# Side chains at the interface between a nanobody and an ABM domain

The target is an ABM domain-containing protein. Its binding site is a largely helical surface with a strand alongside, and the binder is a nanobody of 120 residues.

Target sequence: MSQSLESKTGTDGPVTVIKRYTVPADEADYFVEVYQENARIMSTQPGFLRSRLHRPLADAPEVRFVHIAEWTSGTALDKATGNPEWHASLQRMFDDPGLHITSEPASYRVVVELRPS

Starting nanobody: EVQLLESGGGEVQPGGSLRLSCAASGFTVSDAHMSWYRQAPGKQREWVSVIQKDGETNYAESVKGRFTISRDNAKNTLYLQMSSLRAEDTAVYYCAKLGDIFSPAMKFYWGQGTLVTVKP

This is the structural model for those sequences.
Amino acid sequence: MSQSLESKTGTDGPVTVIKRYTVPADEADYFVEVYQENARIMSTQPGFLRSRLHRPLADAPEVRFVHIAEWTSGTALDKATGNPEWHASLQRMFDDPGLHITSEPASYRVVVELRPS
Amino acid sequence: EVQLLESGGGEVQPGGSLRLSCAASGFTVSDAHMSWYRQAPGKQREWVSVIQKDGETNYAESVKGRFTISRDNAKNTLYLQMSSLRAEDTAVYYCAKLGDIFSPAMKFYWGQGTLVTVKP
């Protein structure tokens, strides 16, 4: 909807990327294999902190994975998305005839964090 | 809306040169990572070159030293200068834009492509 202030004024603080993937159940294991290469490339980029790919506990004909990645800054994340190996890996994923996936990425800032007391 | 229109393809002899253009509308080319890709008949589309928002350029190993990516912000146009062309450079060349990572839609935008044929 509206553009965040961070995209206009720069983002020096930590950001979280959340991507929702919808994948046919019979392609889910193959998707995880292809996803790992793409994620590995990002893991080598300055500012990468970690990423996790989450699979729903419930079975469904379409598996709705959630990728959650943490970066030191929006600037670092944006620079990483210019990496040519990552571009090539992403294109192979979406052009793969064995994968019929959709994705919905978005970037976030943490506004509330709680830890065990 | 994002639109990309490639031009400048054609037939050329080995060792020759061509300059591809990609006219962009709906965004400013310097605000995006811009790339060239190519697809030879029967093969997967492959990355050729990128110019990042900050102007940093990178090239696929197969084209380093022969191809130069550039942009003209006043004309909102991306270029690929190709020289020392070889038969394996024959392909349809595509201009590409990745969506801003700070927007809800981080997707690839593609032009229609322009054919480059390097004849024997």

Residues are numbered sequentially along each chain, without an antibody numbering scheme. Nothing here is measured; every structure and effect is predicted. Each mutant is built from, and compared with, the best design so far, called the reference.

## The CDR2 and CDR3 loops

We begin with three binder mutations: glutamine 52 to arginine in CDR2, with leucine 98 to phenylalanine and methionine 106 to lysine in CDR3. Gln52 hydrogen-bonds to target Lys79 and the Gly82 backbone, Leu98 rests against target Trp86 and His87, and Met106 meets target Pro105. All told, the mutant is predicted to bind far more weakly. No reliable pose emerges. Arginine may repel Lys79, but no single mutation can be blamed.

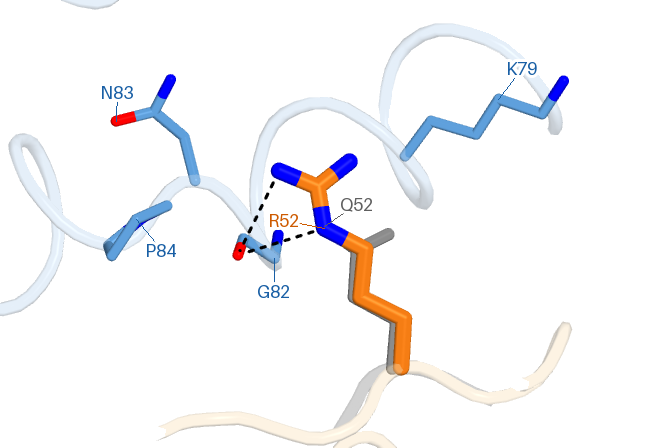
Glutamine 52 to arginine near target Lys79 and Gly82, with the old side chain gray, the new orange and target residues blue. Each close-up shows one of several predicted models, with close polar atoms joined by dashes; the description keeps to bonds found in a majority of the models.

Isoleucine 101 to valine shortens a CDR3 side chain lying against target Leu77, Asp78 and Thr81. If it is introduced, the computed verdict is essentially no change, and the reference stands. Valine keeps Leu77 and Thr81, and its backbone hydrogen-bonds to target Ser107, perhaps offsetting the lost Asp78 contact.

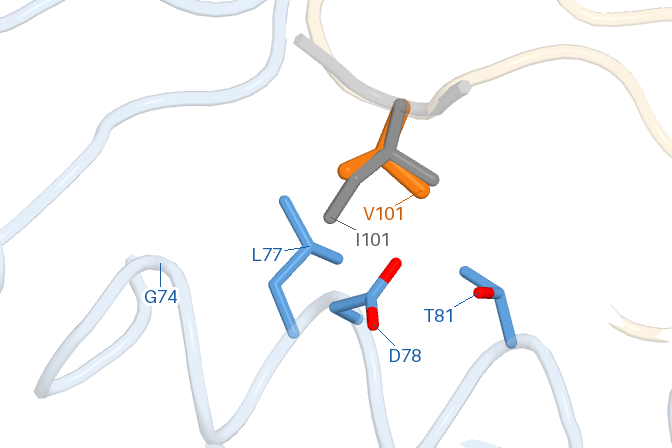
Isoleucine 101 to valine, with target Leu77, Asp78 and Thr81.

Glutamine 52 to serine replaces the amide that bonds to target Lys79 and Gly82. By the model's reckoning, this is a weaker binder than the reference. Its pose is uncertain, but serine is probably too short to reach both partners.

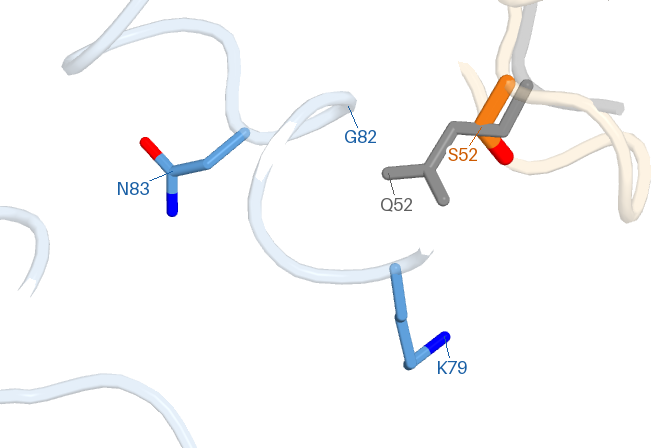
Glutamine 52 to serine, with target Lys79 and Gly82.

The next mutant combines leucine 98 to proline, phenylalanine 102 to proline and phenylalanine 108 to leucine. On the target, Leu98 touches Trp86 and His87, Phe102 touches Ser7, and Phe108 touches Leu90. The predicted interaction loses strength against the reference. There is no dependable structure, though smaller side chains and a backbone constrained by prolines could both disturb CDR3.

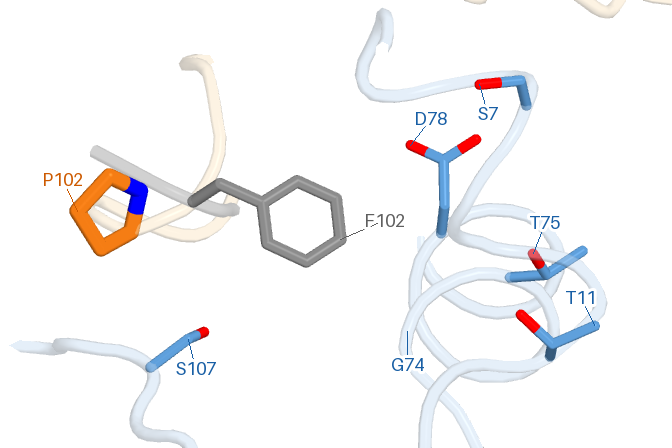
Phenylalanine 102 to proline, with target Ser7, Thr11 and Gly74.

Histidine 33 to methionine, in CDR1, comes with leucine 98 to threonine and proline 104 to isoleucine. His33 hydrogen-bonds to target Thr81 and the Asp78 backbone, Leu98 covers target Trp86 and His87, and Pro104 grazes target Met1 and Pro105. When all three enter the reference, predicted binding is greatly weakened. The binder cannot be placed confidently; lost hydrogen bonds and reduced nonpolar contact are both plausible causes.

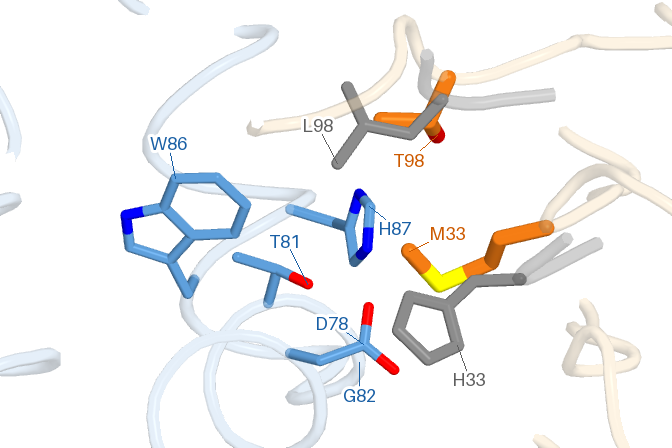
Histidine 33 to methionine and leucine 98 to threonine, with target Asp78, Thr81, Trp86 and His87.

Now take proline 104 to isoleucine alone, at the fringe of the CDR3 contact. Bearing this substitution, the binder is expected to bind with about the same strength, and the reference stays. Isoleucine only brushes target Glu104 and Pro105. The preceding loss therefore probably arises at binder position 33, 98 or both.

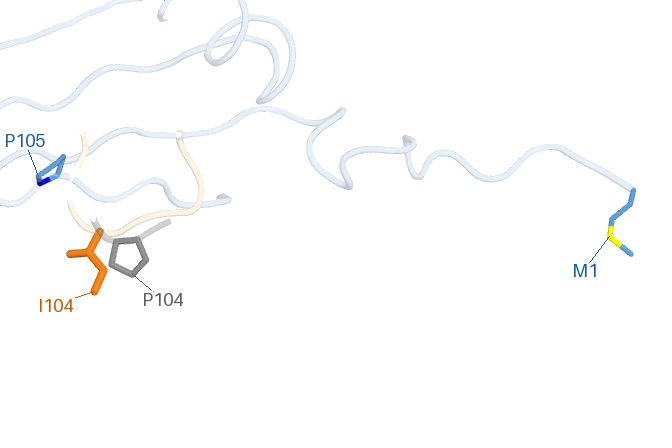
Proline 104 to isoleucine, with target Met1 and Pro105.

Leucine 98 to arginine puts a charge where leucine meets target Trp86 and His87. All told, this mutant is predicted to bind more weakly. Its contacts are unresolved, but these rings may prefer a nonpolar neighbour, since withdrawing a charge from water is costly.

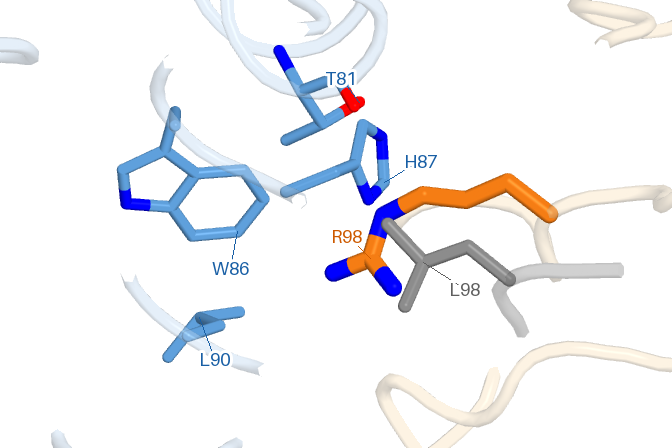
Leucine 98 to arginine, with target Trp86, His87 and Leu90.

## Around target Asp78, Lys79 and Thr81

Aspartate 54 to glutamate lengthens a CDR2 side chain that forms a salt bridge with target Lys79. If it is introduced, the computed verdict is impairment. No trustworthy pose shows why. Because the charge is preserved, reach or added flexibility may be what matters.

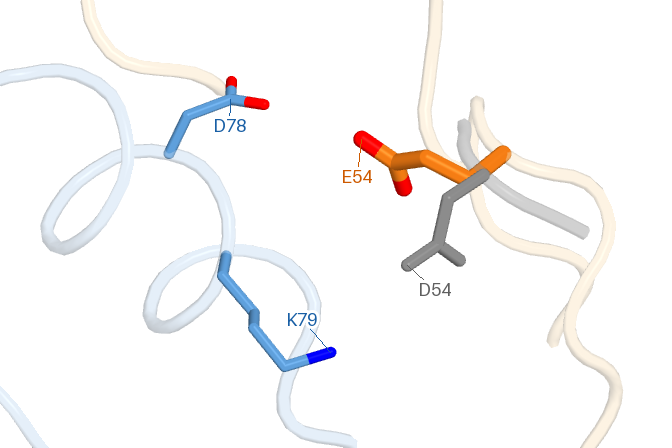
Aspartate 54 to glutamate, with target Asp78 and Lys79.

Glutamine 52 to threonine offers target Lys79 and Gly82 a branched alcohol in place of the binder's amide. By the model's reckoning, the mutant is a weaker binder. Its placement is again uncertain, but serine and threonine together suggest that polarity without glutamine's length is insufficient.

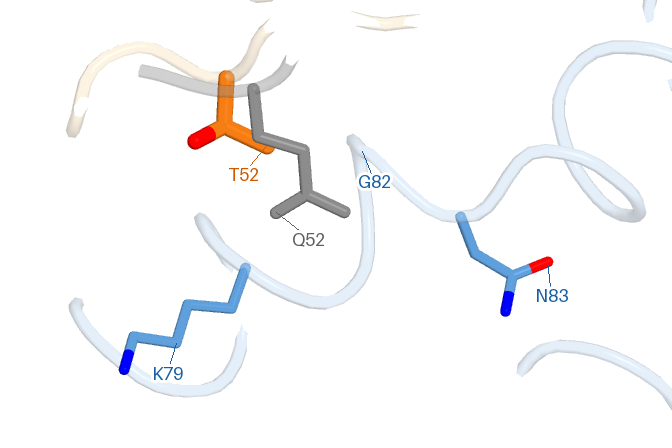
Glutamine 52 to threonine, with target Lys79 and Gly82.

Histidine 33 to asparagine removes the binder ring that bonds to target Asp78 and Thr81 and leans on Thr81 and Gly82. The modelled interaction loses strength. Asparagine retains only the bond to the Asp78 backbone, while binder Gln52 switches its backbone partner from Gly82 to Lys79. An amide apparently does only part of the ring's job.

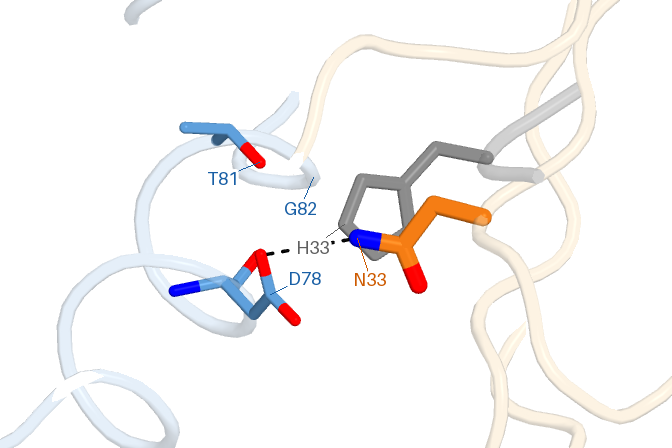
Histidine 33 to asparagine, with target Asp78, Thr81 and Gly82.

Histidine 33 to serine sets a still smaller side chain against the same target residues. When it enters the reference, predicted binding is weakened. Serine scarcely reaches Asp78 and Thr81, and the binder shifts. Its Tyr37 and Trp47 gain contact with target His87, but Gln52 loses its bond to target Gly82 and Met106 leaves target Pro105. His33 thus seems to help position the whole nanobody.

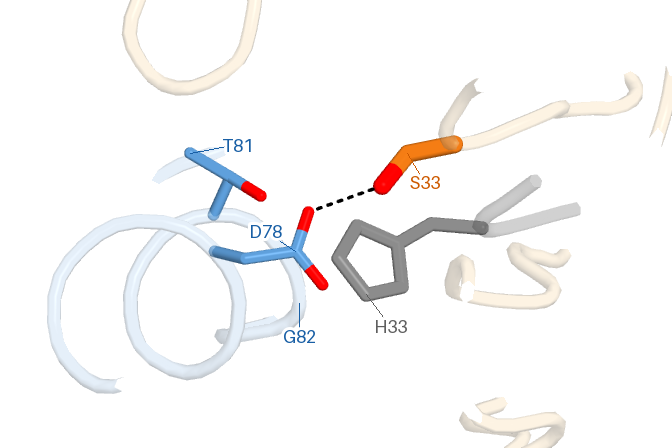
Histidine 33 to serine, with target Asp78, Thr81 and Gly82.

Lysine 53 to arginine alters a CDR2 residue that lies against target Asp78 in a salt bridge. Bearing this substitution, the binder is predicted to bind more strongly, and it becomes the reference. Arginine keeps both interactions, and binder Met106 gains contact with target Thr81. The broad guanidinium group may suit the carboxylate better, although the local contacts do not explain the gain.

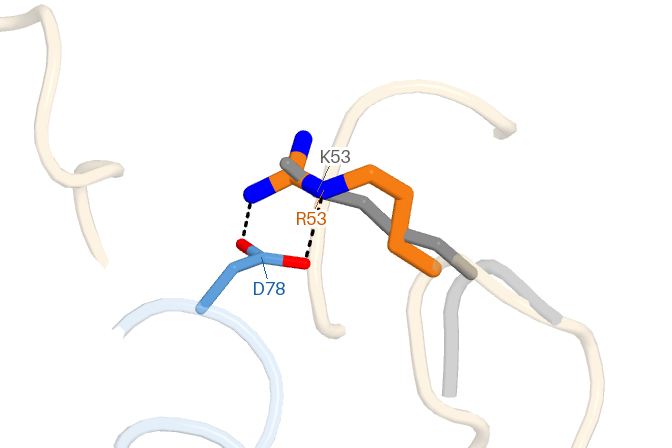
Lysine 53 to arginine, with target Asp78.

Isoleucine 101 to valine returns in this background, where Ile101 touches target Gly74 and Leu77 and bonds through its backbone to Ser107. All told, the mutant is predicted to bind more weakly. Valine keeps Leu77 and the Ser107 bond but trades Gly74 for Thr81. Binder Phe102 picks up Gly74, while Met106 loses Thr81. The effect of one methyl group seems to depend on how the surrounding loop settles.

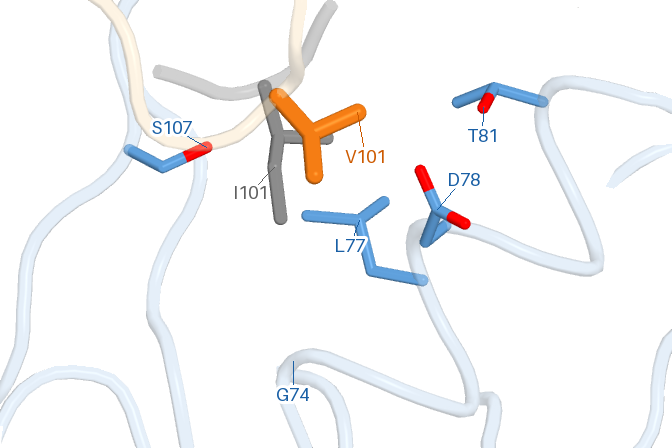
Isoleucine 101 to valine, with target Gly74, Leu77, Thr81 and Ser107.

## The surface from target Pro84 to Gln91 and its neighbours

Leucine 98 to lysine, phenylalanine 102 to glutamate and phenylalanine 108 to arginine place charges in CDR3. In this reference, Leu98 contacts target Trp86, His87 and Leu90; Phe102 contacts Leu5 and Thr9; and Phe108 contacts His87, Leu90 and Gln91. If all are introduced, the computed verdict is severe impairment. No reliable pose is available, but the collective loss of hydrophobic surface is a likely cause.

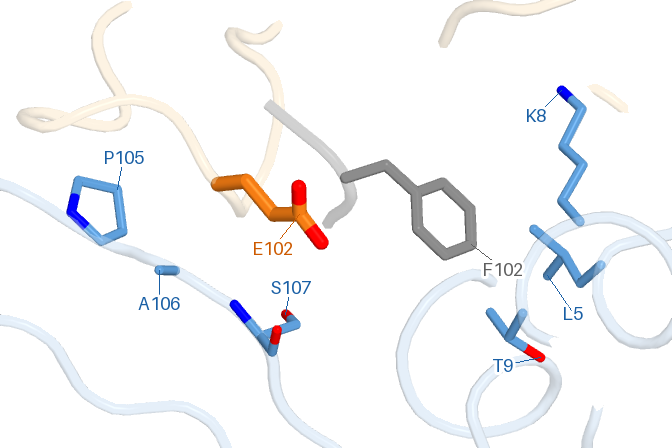
Phenylalanine 102 to glutamate, laid onto the earlier design's pose, with target Leu5, Lys8 and Thr9.

Next come aspartate 54 to leucine, asparagine 58 to aspartate and phenylalanine 108 to leucine. Asp54 pairs with target Lys79, Asn58 touches target Pro84, and Phe108 spans target His87, Leu90 and Gln91. By the model's reckoning, this is a weaker binder than the reference. Leu54 forfeits the salt bridge, Asp58 has no stable contact, and Leu108 only skims His87 and Gln91. Binder Met106 gains Leu90, but framework Tyr37 loses contacts with His87 and Gln91, and Arg45 loses its salt bridge to target Asp95. Any of these losses could contribute.

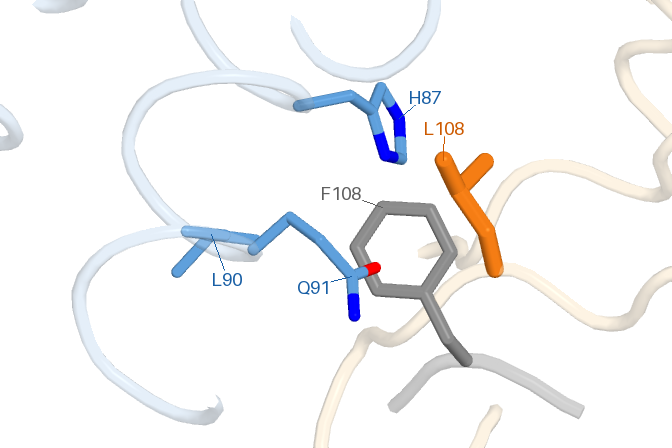
Phenylalanine 108 to leucine, with target His87, Leu90 and Gln91.

Valine 50 to methionine extends a CDR2 residue that hardly reaches target Gly82 and Pro84. The predicted interaction gains strength, and this mutant becomes the reference. Methionine settles against Gly82, Pro84 and His87, while binder Phe108 gains target Phe94. The longer, flexible side chain probably fills space that valine leaves open.

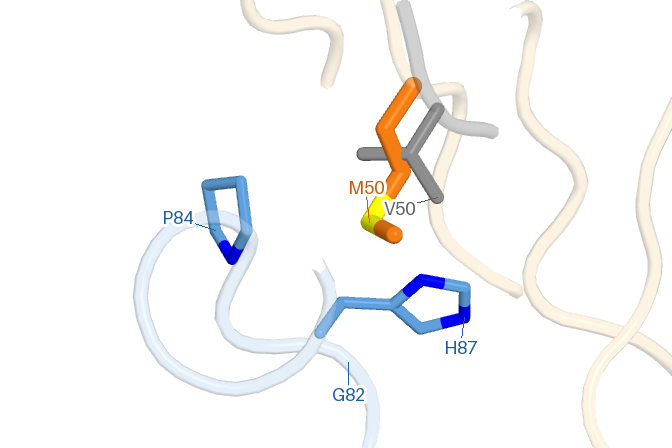
Valine 50 to methionine, with target Gly82, Pro84 and His87.

With Met50 present, isoleucine 101 to valine again trims the residue that meets target Gly74, Leu77 and Ser107. When it enters the reference, predicted binding is left essentially unchanged, so isoleucine stays. Valine contacts only target Thr81 and lacks the backbone bond, but binder Phe102 now rests on Ser107, which may compensate.

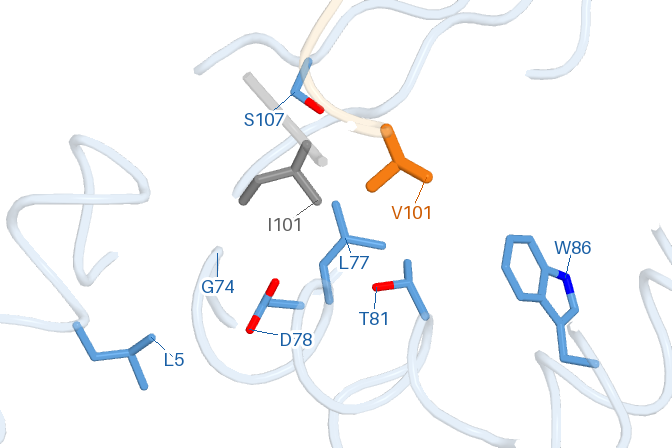
Isoleucine 101 to valine, with target Gly74, Leu77, Thr81 and Ser107.

Asparagine 58 to tyrosine enlarges a CDR2 residue touching target Pro84. Bearing this substitution, the binder is expected to bind with much the same strength, and the reference stands. Tyrosine also lies on Pro84, while binder Glu56 loses its salt bridge to target Lys79. Any benefit from the ring may be cancelled by that loss.

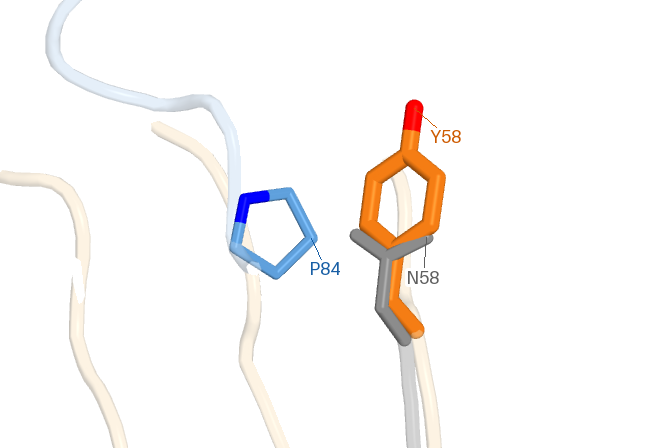
Asparagine 58 to tyrosine, with target Pro84.

Consider methionine 50 to valine, glycine 99 to methionine and isoleucine 101 to valine together. Met50 touches target Gly82, Pro84 and His87; Gly99, in CDR3, has no lasting contact; and Ile101 meets target Gly74, Leu77 and Ser107. All told, the mutant is predicted to bind more strongly, and it becomes the reference.

Met99 now lies against target Trp86, while binder Leu98 gives up Trp86 and Leu90. Val101 contacts target Leu77, Asp78 and Thr81 and keeps the Ser107 bond. Val50 makes only glancing contact, but binder Tyr37 and Trp47 close onto His87. This design differs only at position 99 from the earlier mutant carrying Arg53 and Val101, which ranks lower. That comparison credits Met99 in this background, probably through its nonpolar contact with tryptophan.

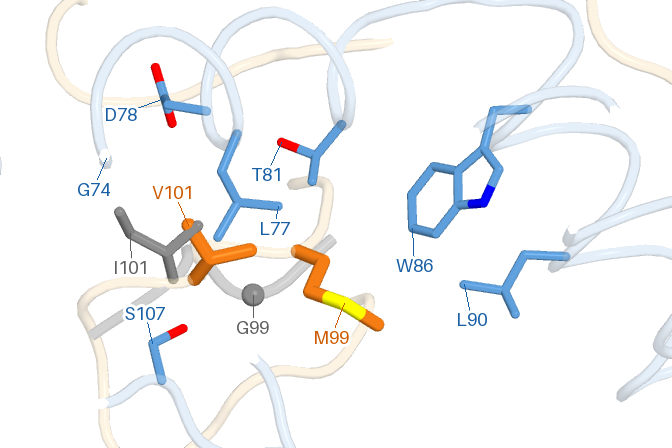
Isoleucine 101 to valine and glycine 99 to methionine, with target Leu77, Thr81, Trp86 and Ser107.

## The interface as a whole

This last reference is the best design overall, predicted to bind far more strongly than the start. It carries lysine 53 to arginine, glycine 99 to methionine and isoleucine 101 to valine.

Final nanobody: EVQLLESGGGEVQPGGSLRLSCAASGFTVSDAHMSWYRQAPGKQREWVSVIQRDGETNYAESVKGRFTISRDNAKNTLYLQMSSLRAEDTAVYYCAKLMDVFSPAMKFYWGQGTLVTVKP

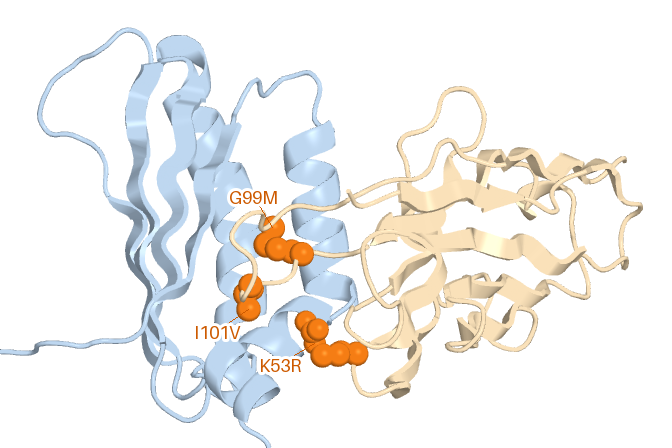
The final complex, with the target pale blue, the binder pale orange and side chains that differ from the start as orange spheres.

Against target Asp78 to Gly82, the predictions favor polar side chains of the right size. The binder supplies His33 and Gln52 for hydrogen bonds, Arg53 opposite Asp78, and the acids Asp54 and Glu56 opposite Lys79.

Against target Trp86, His87 and Leu90, they favor hydrophobic side chains: the binder's Leu98, Met99 and Phe108. Framework Tyr37, Trp47 and Trp110 extend the contact over target Pro84, His87 and Gln91, and Arg45 pairs with target Asp95, though none of these is tested by mutation. Binder position 101 takes isoleucine or valine depending on context. Methionine at 50 helps in the one background where it is tested alone, and positions 58 and 104 tolerate tyrosine and isoleucine respectively.

The predictions argue against shortening binder residues 33 or 52, lengthening Asp54, or putting a positive charge at 98. They also disfavor replacing several hydrophobic CDR3 residues at once with charges or prolines.